Interviewer: The target is an archaeal DUF2283 domain-containing protein.

Target sequence: MTEDDGDGVTARYYEAGGERVLTFERDGRTAALAQNSEGYAMVTVRPDPDGDELERYYGFDMALDHAAERLGVHVADLPVPDEAADMGM

Starting minibinder: SALTAKLIKFYEGQVKDVEALEEVDNKQMREFLRRSVVKYQLAILDPKISEALKDVLRMMISDFNRVANQPEPISKKEILGVFKKIVAELKKLQ

Modelled complex:
Amino acid sequence: MTEDDGDGVTARYYEAGGERVLTFERDGRTAALAQNSEGYAMVTVRPDPDGDELERYYGFDMALDHAAERLGVHVADLPVPDEAADMGM
Amino acid sequence: SALTAKLIKFYEGQVKDVEALEEVDNKQMREFLRRSVVKYQLAILDPKISEALKDVLRMMISDFNRVANQPEPISKKEILGVFKKIVAELKKLQ
Repeated sequence: MTEDDGDGVTARYYEAGGERVLTFERDGRTAALAQNSEGYAMVTVRPDPDGDELERYYGFDMALDHAAERLGVHVADLPVPDEAADMGM
Repeated sequence: SALTAKLIKFYEGQVKDVEALEEVDNKQMREFLRRSVVKYQLAILDPKISEALKDVLRMMISDFNRVANQPEPISKKEILGVFKKIVAELKKLQ
């Protein structure tokens, strides 16, 4: 599990339960991105790591836009850890 | 190249995802294709990328632009064909 922090946003990346999970938190608000680690490309957005799917996206950058909207920040303010950078192309 | 391998893995993943879906979300797919075109247009300017890989990227740009801007809905069969073609062409570079 790795952690990165930018503009009051904390990011955590880990792999568990057959998923790659990238979680953002700001002021008690969360958004989680999940990708099936068995060679799938689409990324789901959840309110938190264990929450129900809100939406799924063909592109990682599109999922990041959704997470930013949920946290009330610009997508450029999300601190994406290096380990999560290859969740999309 | 490392980029070639990453692209193969990614588009193989897209094939798996699209095969599992009932239908294609057209608005979201068009946006994904258009964003991808911008990324690949920048990539073909990078002198570190081989000409062989740039040729595949140019094919992808052409195909993505055509499909993203077509007036008729993008079908599941059509986008699967596009993604499978990309995987096949990239594998020739390995």

Designer: All structures and binding effects here are computed, not measured, and could be mistaken.

Interviewer: The first step is M to Y at binder position 29, which rests against target Y58. Where does it land relative to the starting template?

Designer: Below it, in predicted binding. The tyrosine still meets Y58, and a few contacts appear elsewhere, so the contacts don't explain the drop.

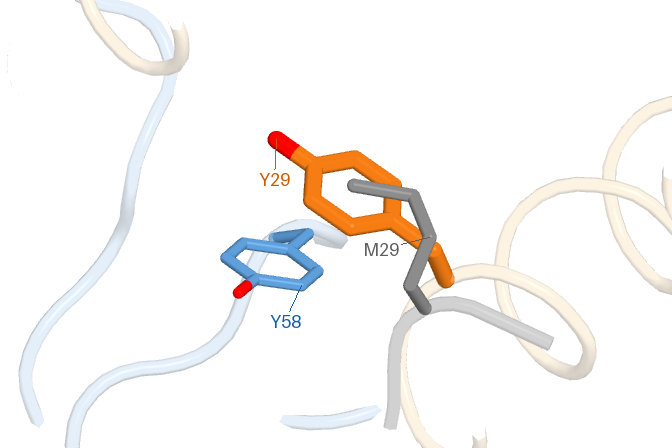
M to Y at position 29 beside Y58, with the old side chain gray, the new one orange and target residues blue. Each close-up shows one of several predicted models, with close polar atoms joined by dashes; the discussion ignores those that don't recur across predictions.

Interviewer: Next come K to R at position 16, Q to F at 28 and E to T at 31. K16 touches target E38 and Y40, Q28 hydrogen-bonds to the backbone of target R56 and Y58, and E31 touches target M62. Should I expect binding to change?

Designer: Yes, greatly for the worse: no reliable bound arrangement is predicted. Phenylalanine's side chain cannot hydrogen-bond like glutamine's, which may matter, but the edits can't be separated.

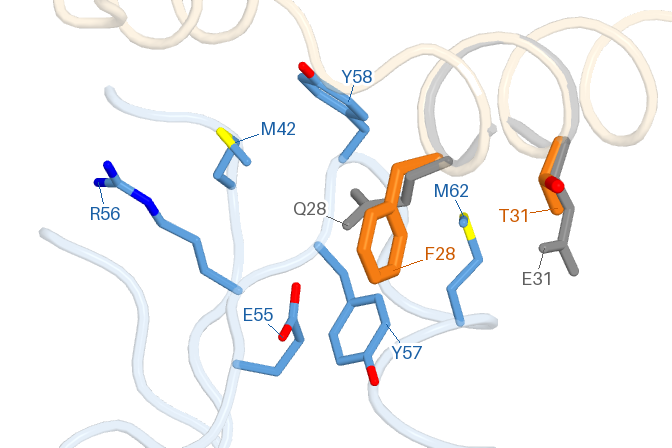
Q to F at 28 and E to T at 31, overlaid on the earlier pose near target R56, Y58 and M62.

Interviewer: Take Q to N at position 28 alone, in helix 2. Besides its hydrogen bonds, Q28 touches target Y57, Y58 and M62. Is it correct that this outperforms the template?

Designer: Correct, as predicted, and it becomes the template. N28 keeps both backbone hydrogen bonds and the tyrosine contacts but leaves M62. The shorter amide may secure the target's strand with less flexibility to give up.

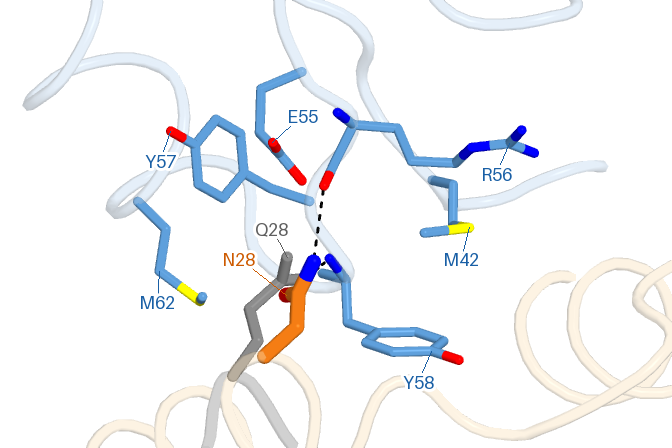
Q to N at position 28, with target R56, Y57, Y58 and M62.

Interviewer: What does A to S at position 52, off the interface in helix 3, do to affinity?

Designer: Nothing meaningful is predicted. Serine doesn't engage the target either, and the template stays.

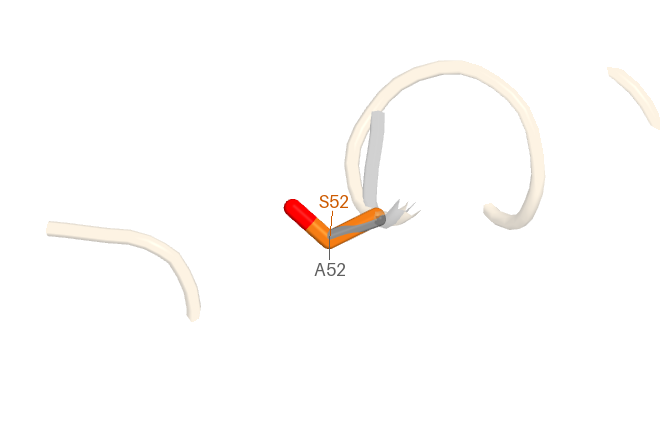
A to S at position 52, with no target residue nearby.

Interviewer: Now D to N at position 25, N to H at 28 and D to N at 46. D25 sits near the similarly charged target E55, N28 holds the strand, and D46 has no partner. Where does this land?

Designer: On par in the prediction, so it isn't kept. N25 removes the charge clash and bonds through its backbone to target Y58. H28 bonds to target E55 and the R56 backbone but loses the Y58 bond. Gains and losses may cancel.

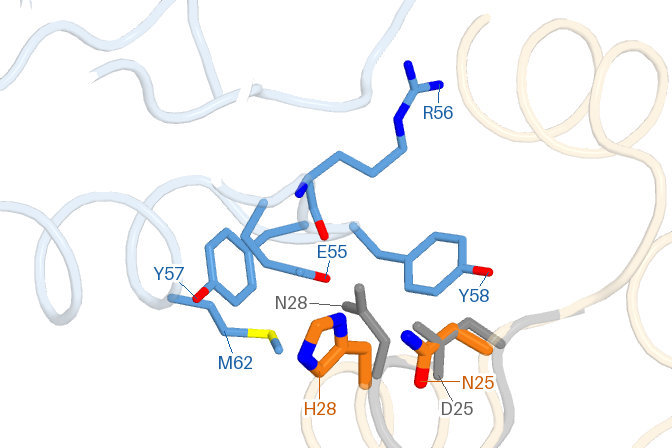
N to H at 28 and D to N at 25, near target E55, R56 and Y58.

Interviewer: Binder A20 just grazes target Y40. Should I expect A to N at position 20 to leave binding intact?

Designer: Intact, by the prediction. N20 hydrogen-bonds to Y40, perhaps only replacing a bond to water. The template stays.

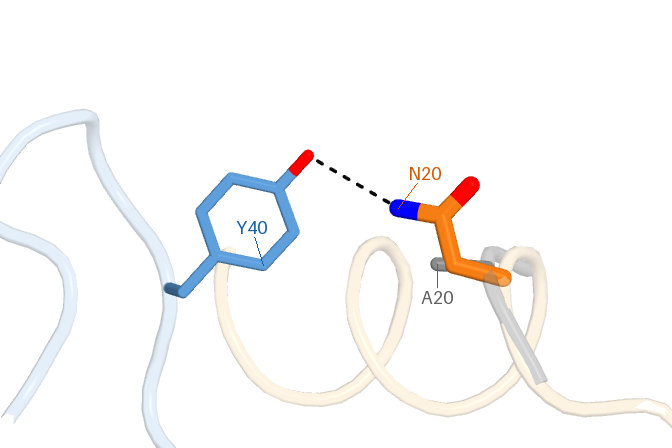
A to N at position 20, beside target Y40.

Interviewer: Does M to I at position 60, away from the target in helix 3, outperform the template?

Designer: No, predicted performance is on par. Isoleucine also stays clear of the target, and we leave it behind.

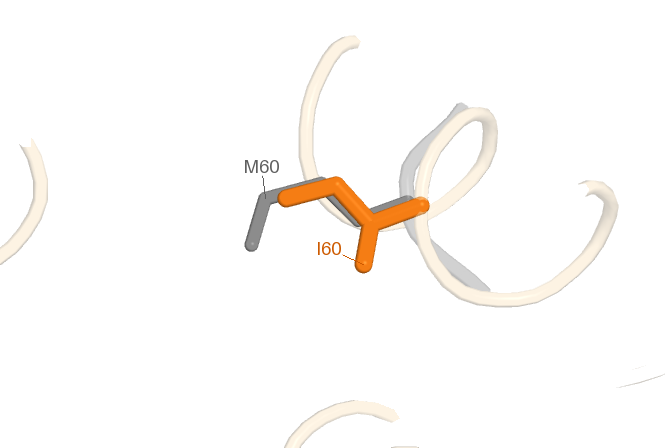
M to I at position 60, with no target residue in range.

Interviewer: Binder R35 forms salt bridges with target D61 and D65 and touches M62. What does R to A at position 35 do to affinity?

Designer: It lowers predicted affinity. Alanine reaches none of them. Binder K39 picks up D61, but apparently can't replace an arginine spanning both acids.

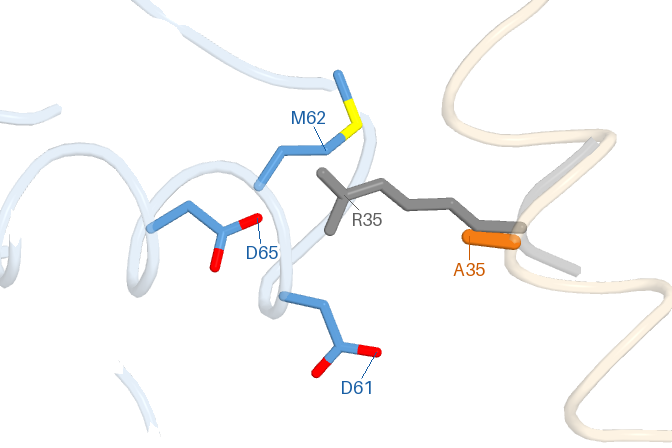
R to A at position 35, facing target D61, M62 and D65.

Interviewer: Consider G to L at position 13, E to F at 23 and F to L at 32. G13 skims target G39, Y40 and A41, E23 skims target Y58, and F32 lies against Y58 and G59. Where does this land?

Designer: Far below the template in predicted binding. L13 presses on G39, F23 still only brushes Y58, and L32 loses G59. Binder F10 and D17 lose contacts too. Crowding at 13 is plausible, though no edit is isolated.

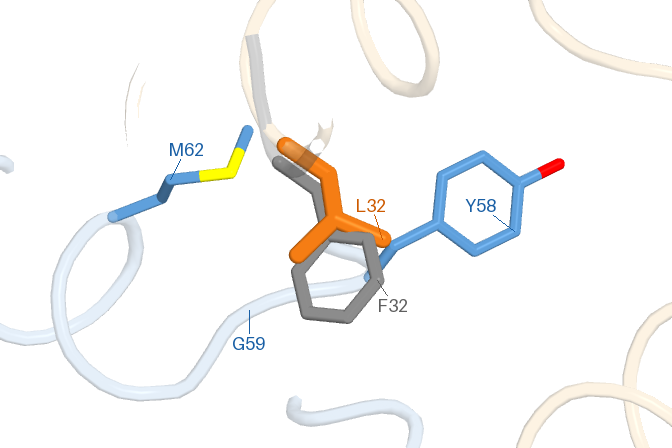
F to L at position 32, with target Y58, G59 and M62.

Interviewer: Then L to Y at position 3, L to E at 21 and S to D at 36. L3 grazes target M89, L21 touches target M42, and S36 has no partner. Should I expect a change?

Designer: Yes, a predicted change for the better, and all three enter the template. Y3 settles against M89, E21 both touches and hydrogen-bonds to target Y58, and D36 remains unpaired. Binder D25 also engages Y58, and K39 bridges to target D61. Fuller coverage of M89 and Y58 may help, but the credit can't be divided.

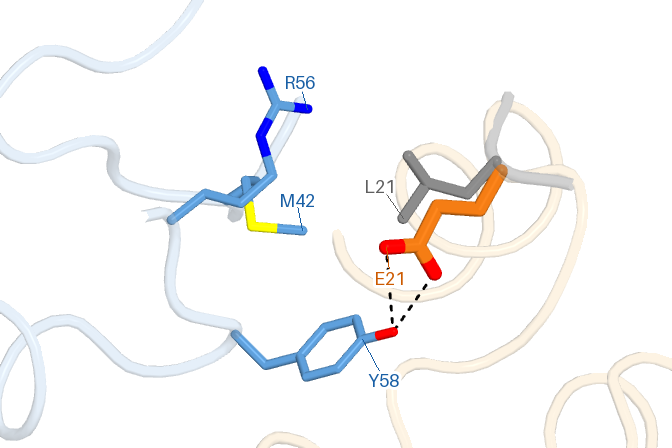
L to E at position 21, among target M42, R56 and Y58.

Interviewer: Try K to E at position 6, Q to R at 14 and E to S at 21. K6 touches target M89, Q14 touches target A41 and bonds to the Y58 backbone, and E21 bonds to Y58. Does this outperform the template?

Designer: No, it is predicted to underperform badly. E6 and R14 keep M89 and A41, but both Y58 hydrogen bonds vanish, and binder K16 lets go of target E38 and Y40. Losing several anchors together probably explains it.

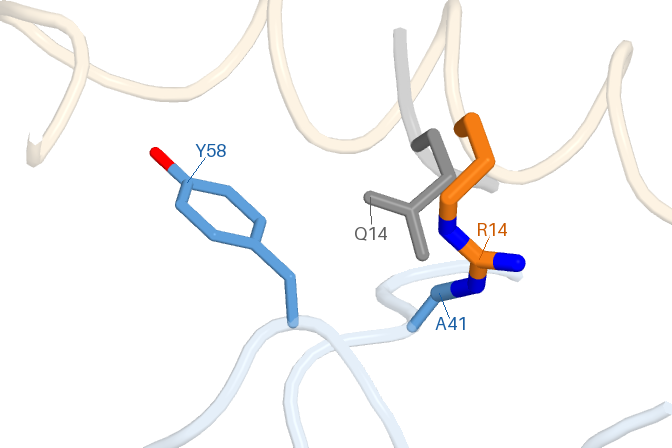
Q to R at position 14, near target A41 and Y58.

Interviewer: Binder K39 bridges to target D61 and bonds to the M89 backbone. What does K to L at position 39 do?

Designer: Predicted affinity holds steady, and the template stays. Leucine loses both bonds and only brushes M89. Perhaps binder R35 already satisfies D61.

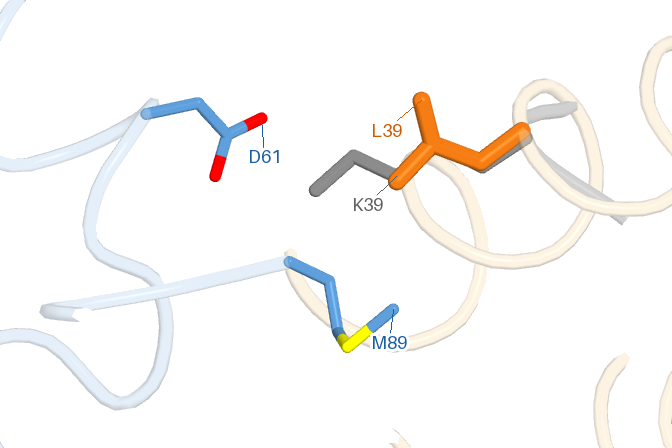
K to L at position 39, with target D61 and M89.

Interviewer: Now K to L at position 6, K to G at 16 and E to R at 21. The old residues touch target M89, the E38 backbone and Y40, and Y58, respectively. Where does this land?

Designer: Below the template, as modelled. L6 keeps M89, G16 loses the E38 bond, and R21 leaves Y58 and sits near positively charged target R56. Lost bonds and repulsion could both contribute.

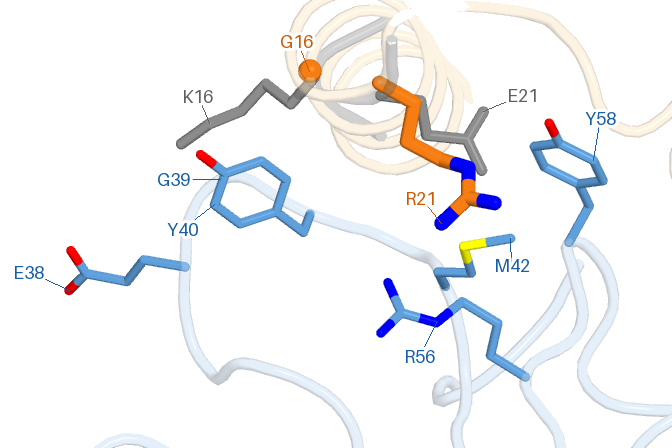
K to G at 16 and E to R at 21, near target E38, Y40, R56 and Y58.

Interviewer: Binder L42, in helix 2, has no lasting target contact. Should I expect L to A at position 42 to leave binding intact?

Designer: Yes, in the prediction. Alanine is equally uninvolved, and the template is unchanged.

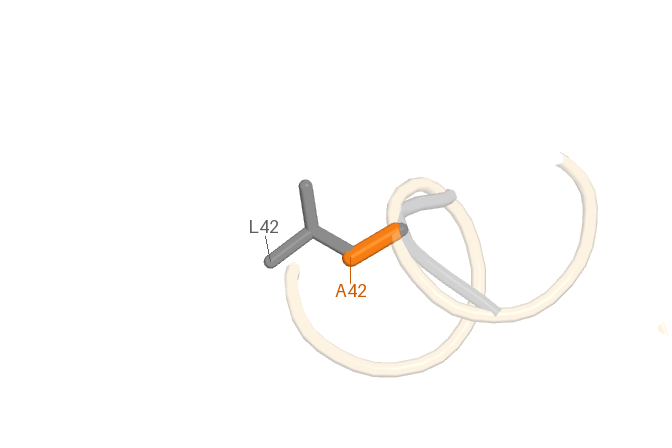
L to A at position 42, with no target residue close by.

Interviewer: Take E to L at position 21, N to Q at 28 and D to S at 36. E21 bonds to target Y58, N28 to the R56 and Y58 backbone, and D36 to nothing on the target. Does this outperform the template?

Designer: No, it is predicted to underperform. L21 touches Y58 without the hydrogen bond, Q28 keeps its bonds and regains target M62, and S36 stays unpaired. Only Y3 now differs from the start, so it evidently can't supply the whole gain.

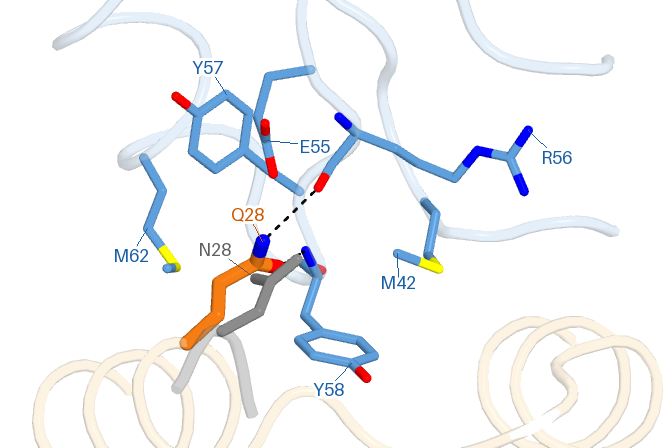
N to Q at position 28, with target R56, Y57, Y58 and M62.

Interviewer: What does G to I at position 13 do to affinity? The glycine lightly touches target G39, Y40 and A41.

Designer: It sharply lowers predicted affinity. Isoleucine contacts all three, but binder Y3 loses target M89, F10 loses A41, and K16 loses its E38 bond. The bulk probably wedges helix 1 away, which also fits the leucine variant.

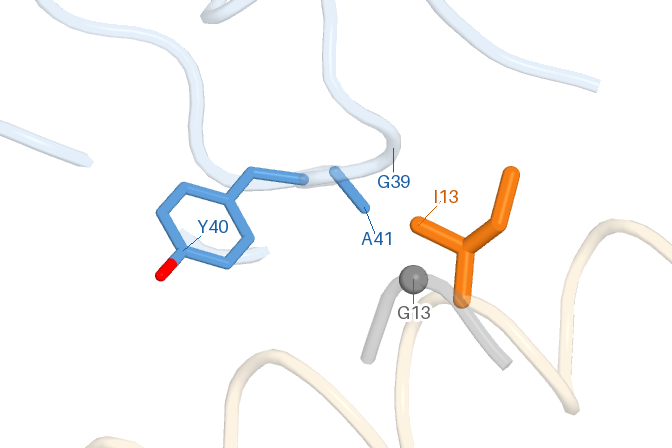
G to I at position 13, against target G39, Y40 and A41.

Interviewer: Which design is best overall?

Designer: The template carrying Y3, E21, N28 and D36. It is predicted to bind far better than the start, with a confidently modelled interface.

Final sequence: SAYTAKLIKFYEGQVKDVEAEEEVDNKNMREFLRRDVVKYQLAILDPKISEALKDVLRMMISDFNRVANQPEPISKKEILGVFKKIVAELKKLQ

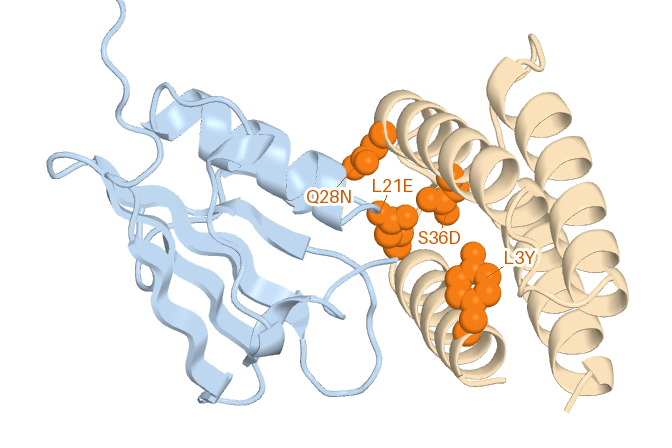
The final complex, with the target pale blue, the binder pale orange and side chains changed from the start as orange spheres.

Interviewer: What does this target want from a binder?

Designer: The predictions favor surrounding target Y58 with polar and greasy groups. Binder N28, a short amide, bonds to the backbone there, and arginine at 35 pairs with target D61 and D65. Methionine beats tyrosine at 29. Q14, E21 and F32 also engage Y58, though they are changed only alongside other edits.

Along helix 1, binder Y3, K6, L7 and F10 cover target M89, while K16 and D17 hydrogen-bond to the backbone of the target's E38 to M42 loop. Position 13 appears to need glycine's small size. Binder positions 20, 39, 42, 52 and 60 tolerate the substitutions tried.

The predictions argue against bulk at 13, against losing R35 and, less certainly, against positive charge at 21 or stripping the hydrogen bonds around target Y58.